# Nanobody design review: alkene monooxygenase subunit gamma

The target is the gamma subunit of the oxygenase component of a bacterial alkene monooxygenase system.

Target sequence: MSLFPIVGRFVGDFVPHLVAVDTSDTIDQIAEKVAVHTVGRRLPPDPTATGYEVLLDGETLDGGATLEAIMTKREMLPLQWFDVRFKK

Starting nanobody, numbered sequentially along the chain: QVQLVETGGGLVQPGGSLRLSCTASGFISDDSFMNWVRQAPGKGLEWLSGWSTYQGTISYADSVKGRFTISRDNAKNTLYLQMNSLQPDDTAVYFCARADIWRSGGRMSYKAYWGQGTQVTVSS

The predicted pose of the binder on its target:
Amino acid sequence: MSLFPIVGRFVGDFVPHLVAVDTSDTIDQIAEKVAVHTVGRRLPPDPTATGYEVLLDGETLDGGATLEAIMTKREMLPLQWFDVRFKK
Amino acid sequence: QVQLVETGGGLVQPGGSLRLSCTASGFISDDSFMNWVRQAPGKGLEWLSGWSTYQGTISYADSVKGRFTISRDNAKNTLYLQMNSLQPDDTAVYFCARADIWRSGGRMSYKAYWGQGTQVTVSS
């Protein structure tokens, strides 16, 4: 377990954020850490959403997977870009 | 092509101080996330501190908060890390890294860059 910096952007926001996550975080937990900077601020909560969806290079990630599990499958350096959107 | 060069590493006694510099050259964005990261022998990368130029926010890992201070000189395109109260477990290669953001036509893109690292050794 260790801190890992990402660049997270909620879809619809024009401001990406530097977010420190833990390599043991699940993708759903990372989504929450990104969403907190946008949802209820520049964008309203979406009452129809069932959660968040996280995309890496256009690919939707498994919300239950840990970041470290993703990192074993692909090369990932700090400051990796993550897009987050409402799951409908 | 962008290059990041770290300087200021060296050997220091426990309790000592060092200031690291990271100078960027090439075509860089004014909109960036600038960071210090270290790697101790046999360990993974550890994020230490970051600065969002757009948001104007600075953050630190708990392990260095209060001892390390990030700062910058925009005229020189240089990021600094002031390290005080250094201990042997701060021994590592220290890297600067930045993600540069470009906005065009309503789209955002980014490019991440890393320096070569500078060695910091804290030993009696």

All structures and binding outcomes here are computational predictions, and none has been measured.

## 1. p.Ala99Met/p.Met108Val

After p.Ala99Met/p.Met108Val in CDR3, the binder is predicted to lose affinity relative to the starting design. Binder Ala99 rests against target Leu79, while Met108 reaches target Arg9, Phe14, Pro16 and Trp81. The candidate has no reliable pose, so crowding at 99 and lost reach at 108 are both only possibilities.

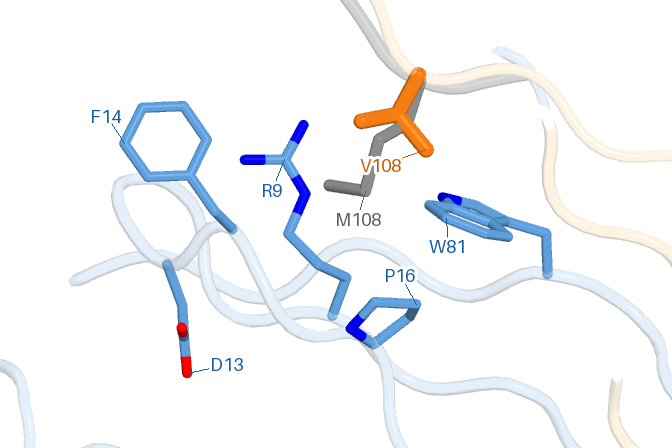
Binder p.Met108Val laid onto the earlier pose near target Arg9, Phe14, Pro16 and Trp81, with the old side chain gray, the new one orange and target residues blue. Here and below, any dashes link polar atoms that lie close in one sampled model; a bond that most other predictions lack is treated as absent in the text.

## 2. p.Phe33Trp

The p.Phe33Trp variant should bind less tightly than the starting design. In CDR1, Phe33 lies across target Val7, Pro16, His17 and Leu18, a mostly nonpolar patch. Tryptophan's larger double ring may not fit there, although the modelled complex is too uncertain to show a clash.

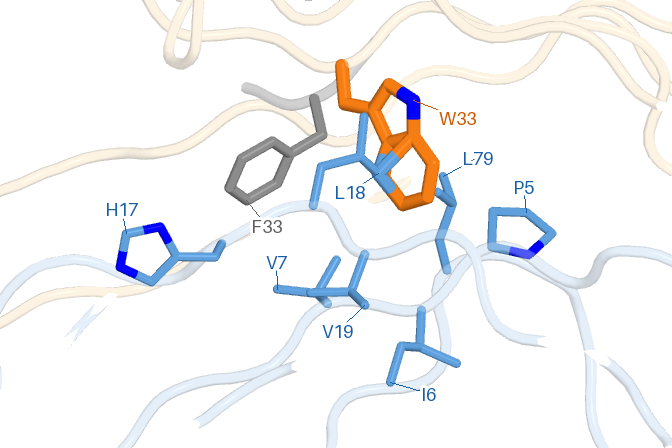
Binder p.Phe33Trp with target Pro5, Val7, His17, Leu18 and Leu79.

## 3. p.Phe33Tyr/p.Gln55Phe

For p.Phe33Tyr/p.Gln55Phe, predicted binding is lower than for the starting design. Tyrosine adds a hydroxyl to the ring lying on target Val7 and Leu18. In CDR2, a bulky phenylalanine replaces a glutamine that only grazes target Val15 and His17. Burying an unpaired hydroxyl could be costly, but the new contacts are unresolved and either swap may be responsible.

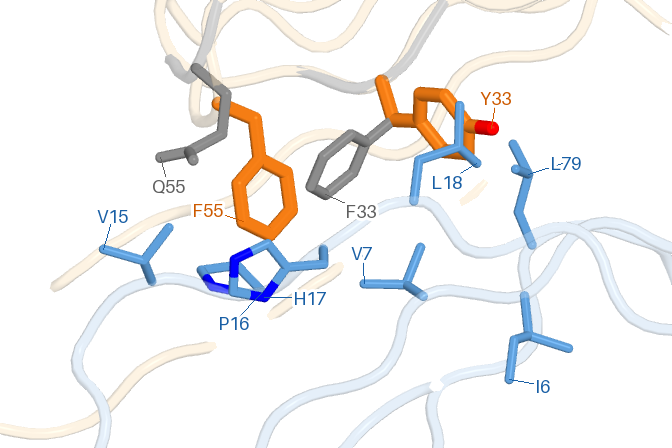
Binder p.Phe33Tyr/p.Gln55Phe overlaid on the earlier pose, with target Val7, Val15, Pro16, His17 and Leu18.

## 4. p.Phe33Ile

After p.Phe33Ile, the binder is expected to roughly match the affinity of the starting design, which stays the best design so far. Isoleucine keeps the packing against target Val7 and Leu18 but gives up Pro16 and His17. This suggests that nonpolar cover of the first two residues matters more than an aromatic ring.

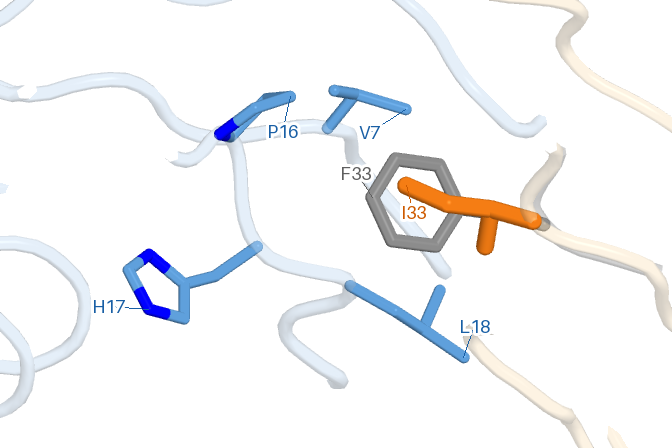
Binder p.Phe33Ile beside target Val7, Pro16, His17 and Leu18.

## 5. p.Gly50Ile

The p.Gly50Ile variant should bind more weakly than the starting design. Gly50, in CDR2, makes only glancing contact with target Leu18. The candidate cannot be placed with confidence, but a plausible reading is that this position has too little room for a branched side chain.

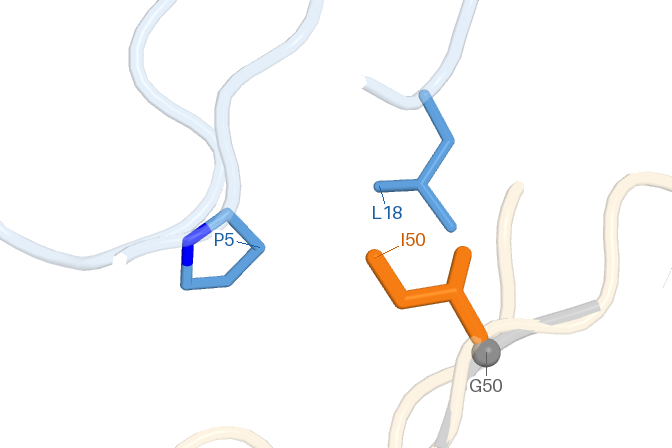
Binder p.Gly50Ile laid onto the earlier pose, next to target Pro5 and Leu18.

## 6. p.Phe33Tyr/p.Tyr110Pro

For p.Phe33Tyr/p.Tyr110Pro, computed binding is lower than for the starting design. Binder position 33 again brings a hydroxyl toward the patch around target Val7, while CDR3 loses the ring that leans on target Trp81. Proline also constrains the loop backbone. No dependable pose emerges, and the two effects cannot be separated.

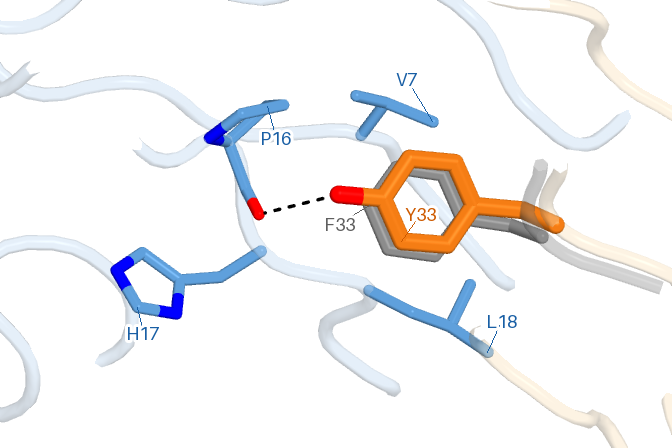
Binder p.Phe33Tyr with target Val7, Pro16, His17 and Leu18.

## 7. p.Asn35Val

After p.Asn35Val, the binder is predicted to gain affinity over the starting design, and this candidate becomes the best design so far. In CDR1, Asn35 contacts only target Leu79, whereas valine also reaches Pro5 and Leu18. A small hydrophobic side chain plausibly suits these three nonpolar neighbours.

The framework may contribute too. Binder Val37 now meets target Pro5, binder Leu45 makes a backbone hydrogen bond to target Ser2, and binder Trp47 pairs backbone to backbone with target Leu3.

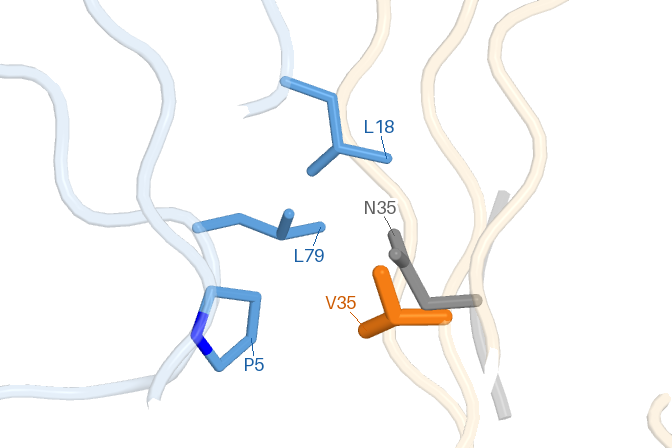
Binder p.Asn35Val among target Pro5, Leu18 and Leu79.

## 8. p.Gly50Ile/p.Tyr54Met

The p.Gly50Ile/p.Tyr54Met variant should bind far less tightly than the best design so far. Both swaps are in CDR2: Ile50 presses against target Pro5 and Leu18, and Met54 touches target Pro16 where tyrosine touched Val15.

Meanwhile, binder Val35 loses target Pro5 and Leu18, and binder Val37 loses Pro5, although binder Phe33 picks up target Leu79. Isoleucine seems to displace existing packing, which fits its result in candidate 5. Met54 may share in the loss.

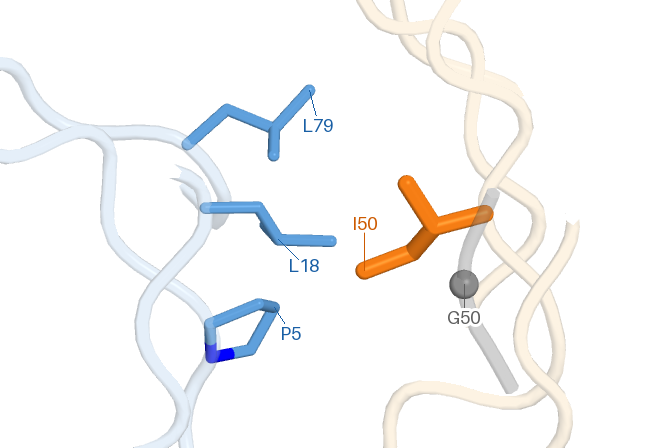
Binder p.Gly50Ile with target Pro5, Leu18 and Leu79.

## 9. p.Gln55Glu/p.Tyr110Pro

For p.Gln55Glu/p.Tyr110Pro, predicted binding falls below that of the best design so far. Glu55 turns a marginal contact with target His17 into a hydrogen bond. Pro110 still touches target Trp81, but lacks the hydrogen bonds that Tyr110 makes to the backbone of Leu79 and Trp81 in the Val35 design. Binder Trp47 and Ala97 also lose target Phe4 and Leu79, respectively. The losses appear to outweigh the new bond, though neither swap is isolated.

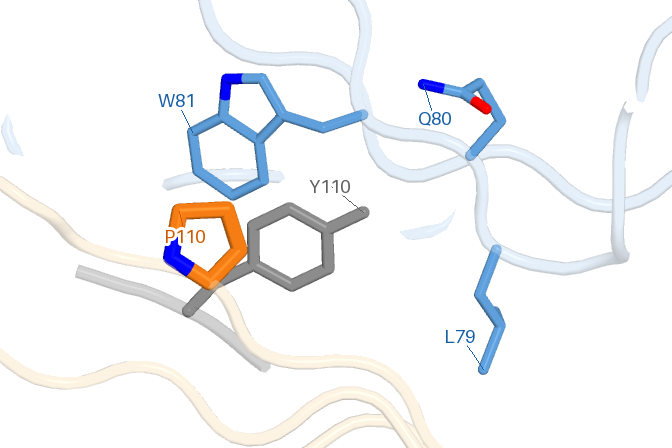
Binder p.Tyr110Pro beside target Leu79, Gln80 and Trp81.

## 10. p.Tyr110Phe

After p.Tyr110Phe, the binder is expected to lose affinity relative to the best design so far. Only the hydroxyl is removed. The ring stays against target Trp81, but the hydrogen bonds to the backbone of Leu79 and Trp81 disappear. Binder Ala97 also parts from target Leu79, and binder Ile101 from target Pro16. The hydroxyl probably both grips the target and helps position CDR3.

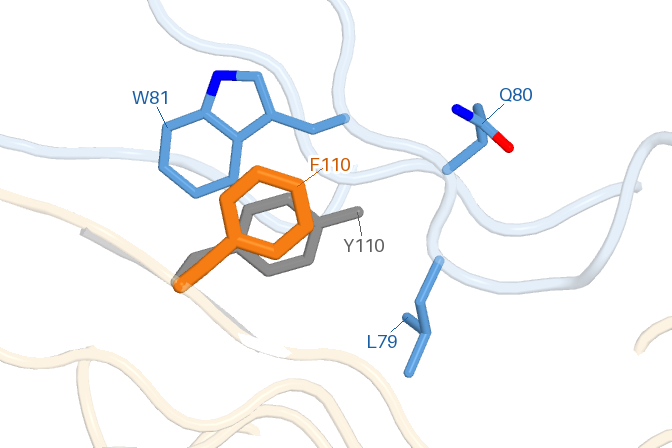
Binder p.Tyr110Phe beside target Leu79, Gln80 and Trp81.

## 11. p.Val35Asn/p.Ala112Arg

The p.Val35Asn/p.Ala112Arg variant should bind more tightly than the best design so far, and both swaps carry forward. In CDR3, Ala112 hardly reaches target Leu79. Arginine lies against it and donates hydrogen bonds to the backbone of target Leu77 and Pro78. The restored Asn35 keeps only target Leu18, and binder Val37 and Ala97 lose target Pro5 and Leu79, respectively.

This candidate differs from the starting design only by Arg112, so that residue accounts for its predicted advantage over the start. The return to asparagine need not help, and Val35 with Arg112 is untested.

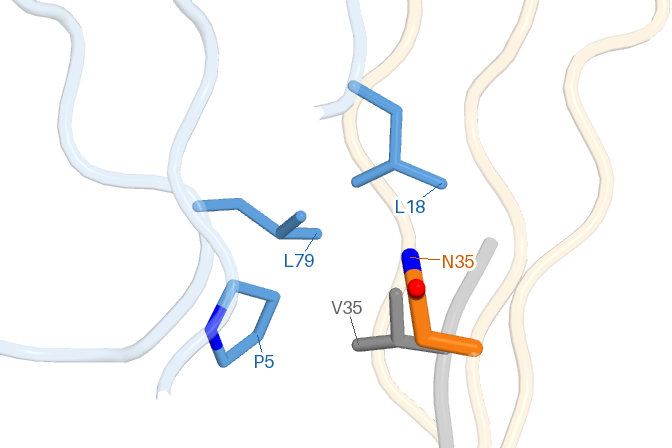
Binder p.Val35Asn among target Pro5, Leu18 and Leu79.

## 12. p.Ser52Ala/p.Ile101Phe

For p.Ser52Ala/p.Ile101Phe, predicted binding is higher, and both swaps join Arg112 in the best design so far. In CDR3, Ile101 touches only target Pro16, while phenylalanine spans Val7, Pro16 and Trp81. In CDR2, Ala52 just brushes target Leu18, where serine has no stable contact.

Binder Tyr110 regains a hydrogen bond to the backbone of target Leu79, while binder Tyr54 and Met108 release target Val15 and Arg9, respectively. The broader nonpolar cover from Phe101 is the likelier cause, but neither swap is tested alone.

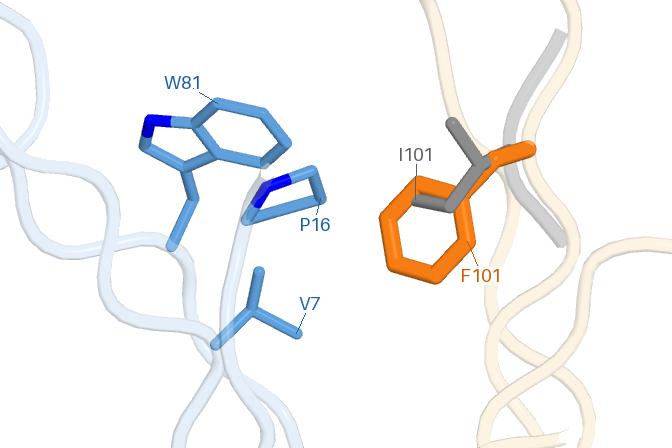
Binder p.Ile101Phe with target Val7, Pro16 and Trp81.

## 13. p.Tyr54Phe

After p.Tyr54Phe, modelled affinity is about level with the best design so far, and the swap is not kept. Tyr54 has no persistent target contact at this stage. Phenylalanine settles against target Val15 and Pro16, but binder Met108 loses target Trp81, so the changes in packing may cancel.

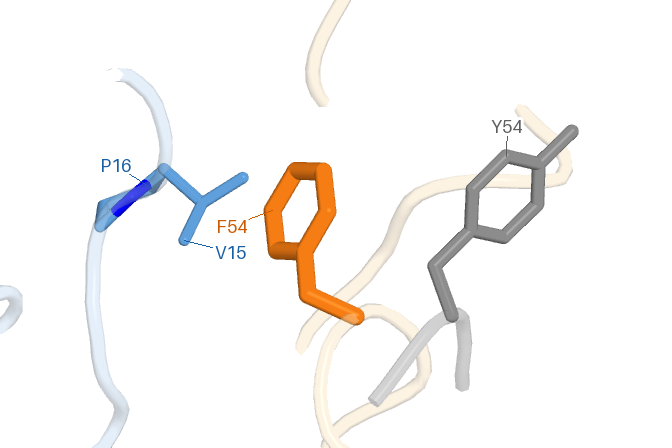
Binder p.Tyr54Phe next to target Val15 and Pro16.

## 14. p.Phe33Glu/p.Arg112Thr

The p.Phe33Glu/p.Arg112Thr variant should bind much more weakly than the best design so far. Glutamate puts a charge where binder Phe33 covers target Val7 and Leu18. Threonine is probably too short to reproduce arginine's bonds to the backbone of target Leu77 and Pro78. Either could hurt, but there is no trustworthy pose in which to check.

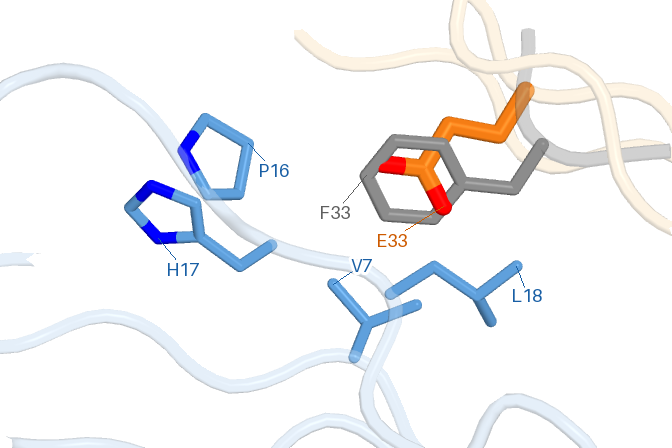
Binder p.Phe33Glu with target Val7, Pro16, His17 and Leu18.

## 15. p.Ala52Gln/p.Arg112Leu

For p.Ala52Gln/p.Arg112Leu, computed binding is lower than for the best design so far. Gln52 gains packing against target Leu18 and a hydrogen bond to its backbone. Leu112 preserves contact with target Leu79, but its side chain cannot bond to Leu77 or Pro78, and binder Tyr110 loses its bond to Leu79. Nonpolar bulk seems an incomplete substitute for arginine, although a cost from Gln52 cannot be excluded.

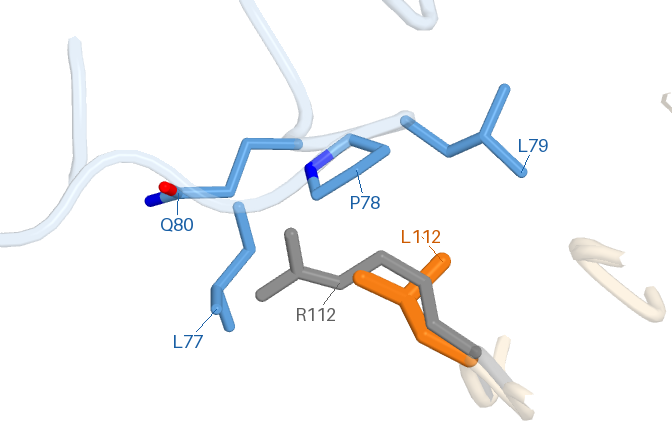
Binder p.Arg112Leu along target Leu77, Pro78, Leu79 and Gln80.

## 16. p.Arg98Pro

After p.Arg98Pro, the binder is predicted to show a large loss in affinity relative to the best design so far. Arg98, at the base of CDR3, only skims target Leu79, and the candidate's placement is uncertain, so contacts do not explain the result. Proline removes a backbone hydrogen bond donor and restricts the chain, which may distort the loop.

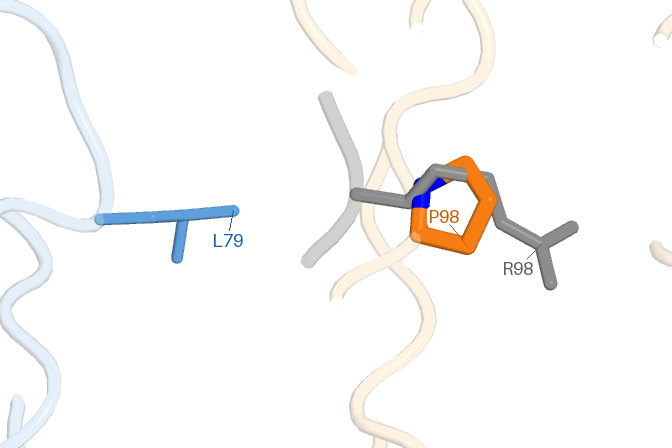
Binder p.Arg98Pro near target Leu79.

## 17. p.Phe101Ile/p.Tyr110Pro

The p.Phe101Ile/p.Tyr110Pro variant should bind far less tightly than the best design so far. Ile101 keeps target Pro16 but loses Val7 and Trp81. Pro110 touches target Trp81 without either of tyrosine's hydrogen bonds. Binder Arg112, though unchanged, loses its bonds to target Leu77 and Pro78, while binder Met108 gains target Arg9 and Phe14. Together the swaps appear to shift CDR3, suggesting that its contacts depend on one another.

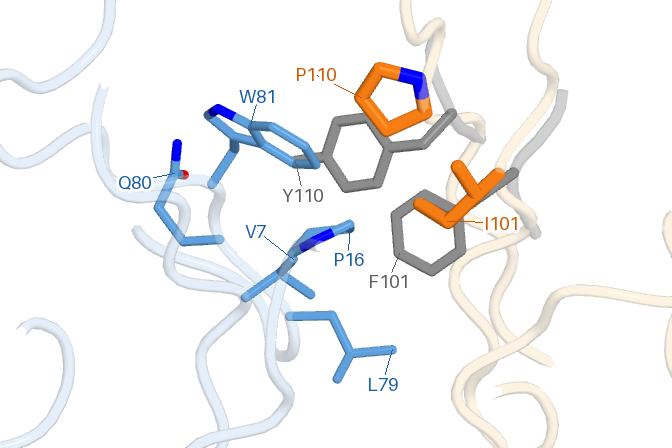
Binder p.Phe101Ile/p.Tyr110Pro with target Val7, Pro16, Leu79, Gln80 and Trp81.

## What the target wants from a binder

The best design overall is candidate 12, which carries p.Ser52Ala/p.Ile101Phe/p.Ala112Arg relative to the start. Its predicted binding is far stronger than the starting design's, and its interface is modelled with confidence.

Final sequence: QVQLVETGGGLVQPGGSLRLSCTASGFISDDSFMNWVRQAPGKGLEWLSGWATYQGTISYADSVKGRFTISRDNAKNTLYLQMNSLQPDDTAVYFCARADFWRSGGRMSYKRYWGQGTQVTVSS

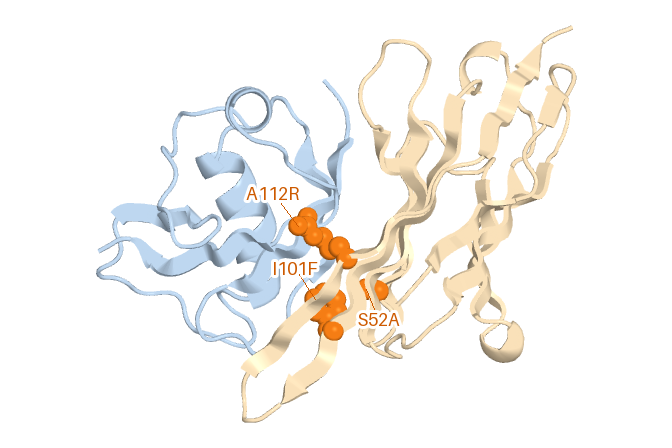
The whole final complex, with the target pale blue, the binder pale orange and the side chains of p.Ser52Ala/p.Ile101Phe/p.Ala112Arg as orange spheres.

The predictions favor nonpolar cover over target Val7, Pro16, Leu18 and Trp81. Binder position 33 takes phenylalanine or isoleucine about equally well. Phenylalanine at 101, introduced alongside Ala52, extends that cover with support from Met108.

They also favor side chains that both pack and donate hydrogen bonds to the target backbone between Leu77 and Trp81: tyrosine at binder position 110, with its hydroxyl intact, and arginine at 112. Framework Leu45 and Trp47 hold the target's N-terminal segment, and binder Arg103 bonds to the backbone of target Phe14, but alternatives at these three positions are untested. Valine at binder position 35 helps the starting design and is worth trying with Arg112.

In the binder, the predictions argue against tryptophan at 33, isoleucine in place of Gly50, proline at 98 and phenylalanine at 110. Tyrosine or glutamate at 33, proline at 110, and threonine or leucine at 112 also look unfavorable, though that evidence comes only from paired swaps.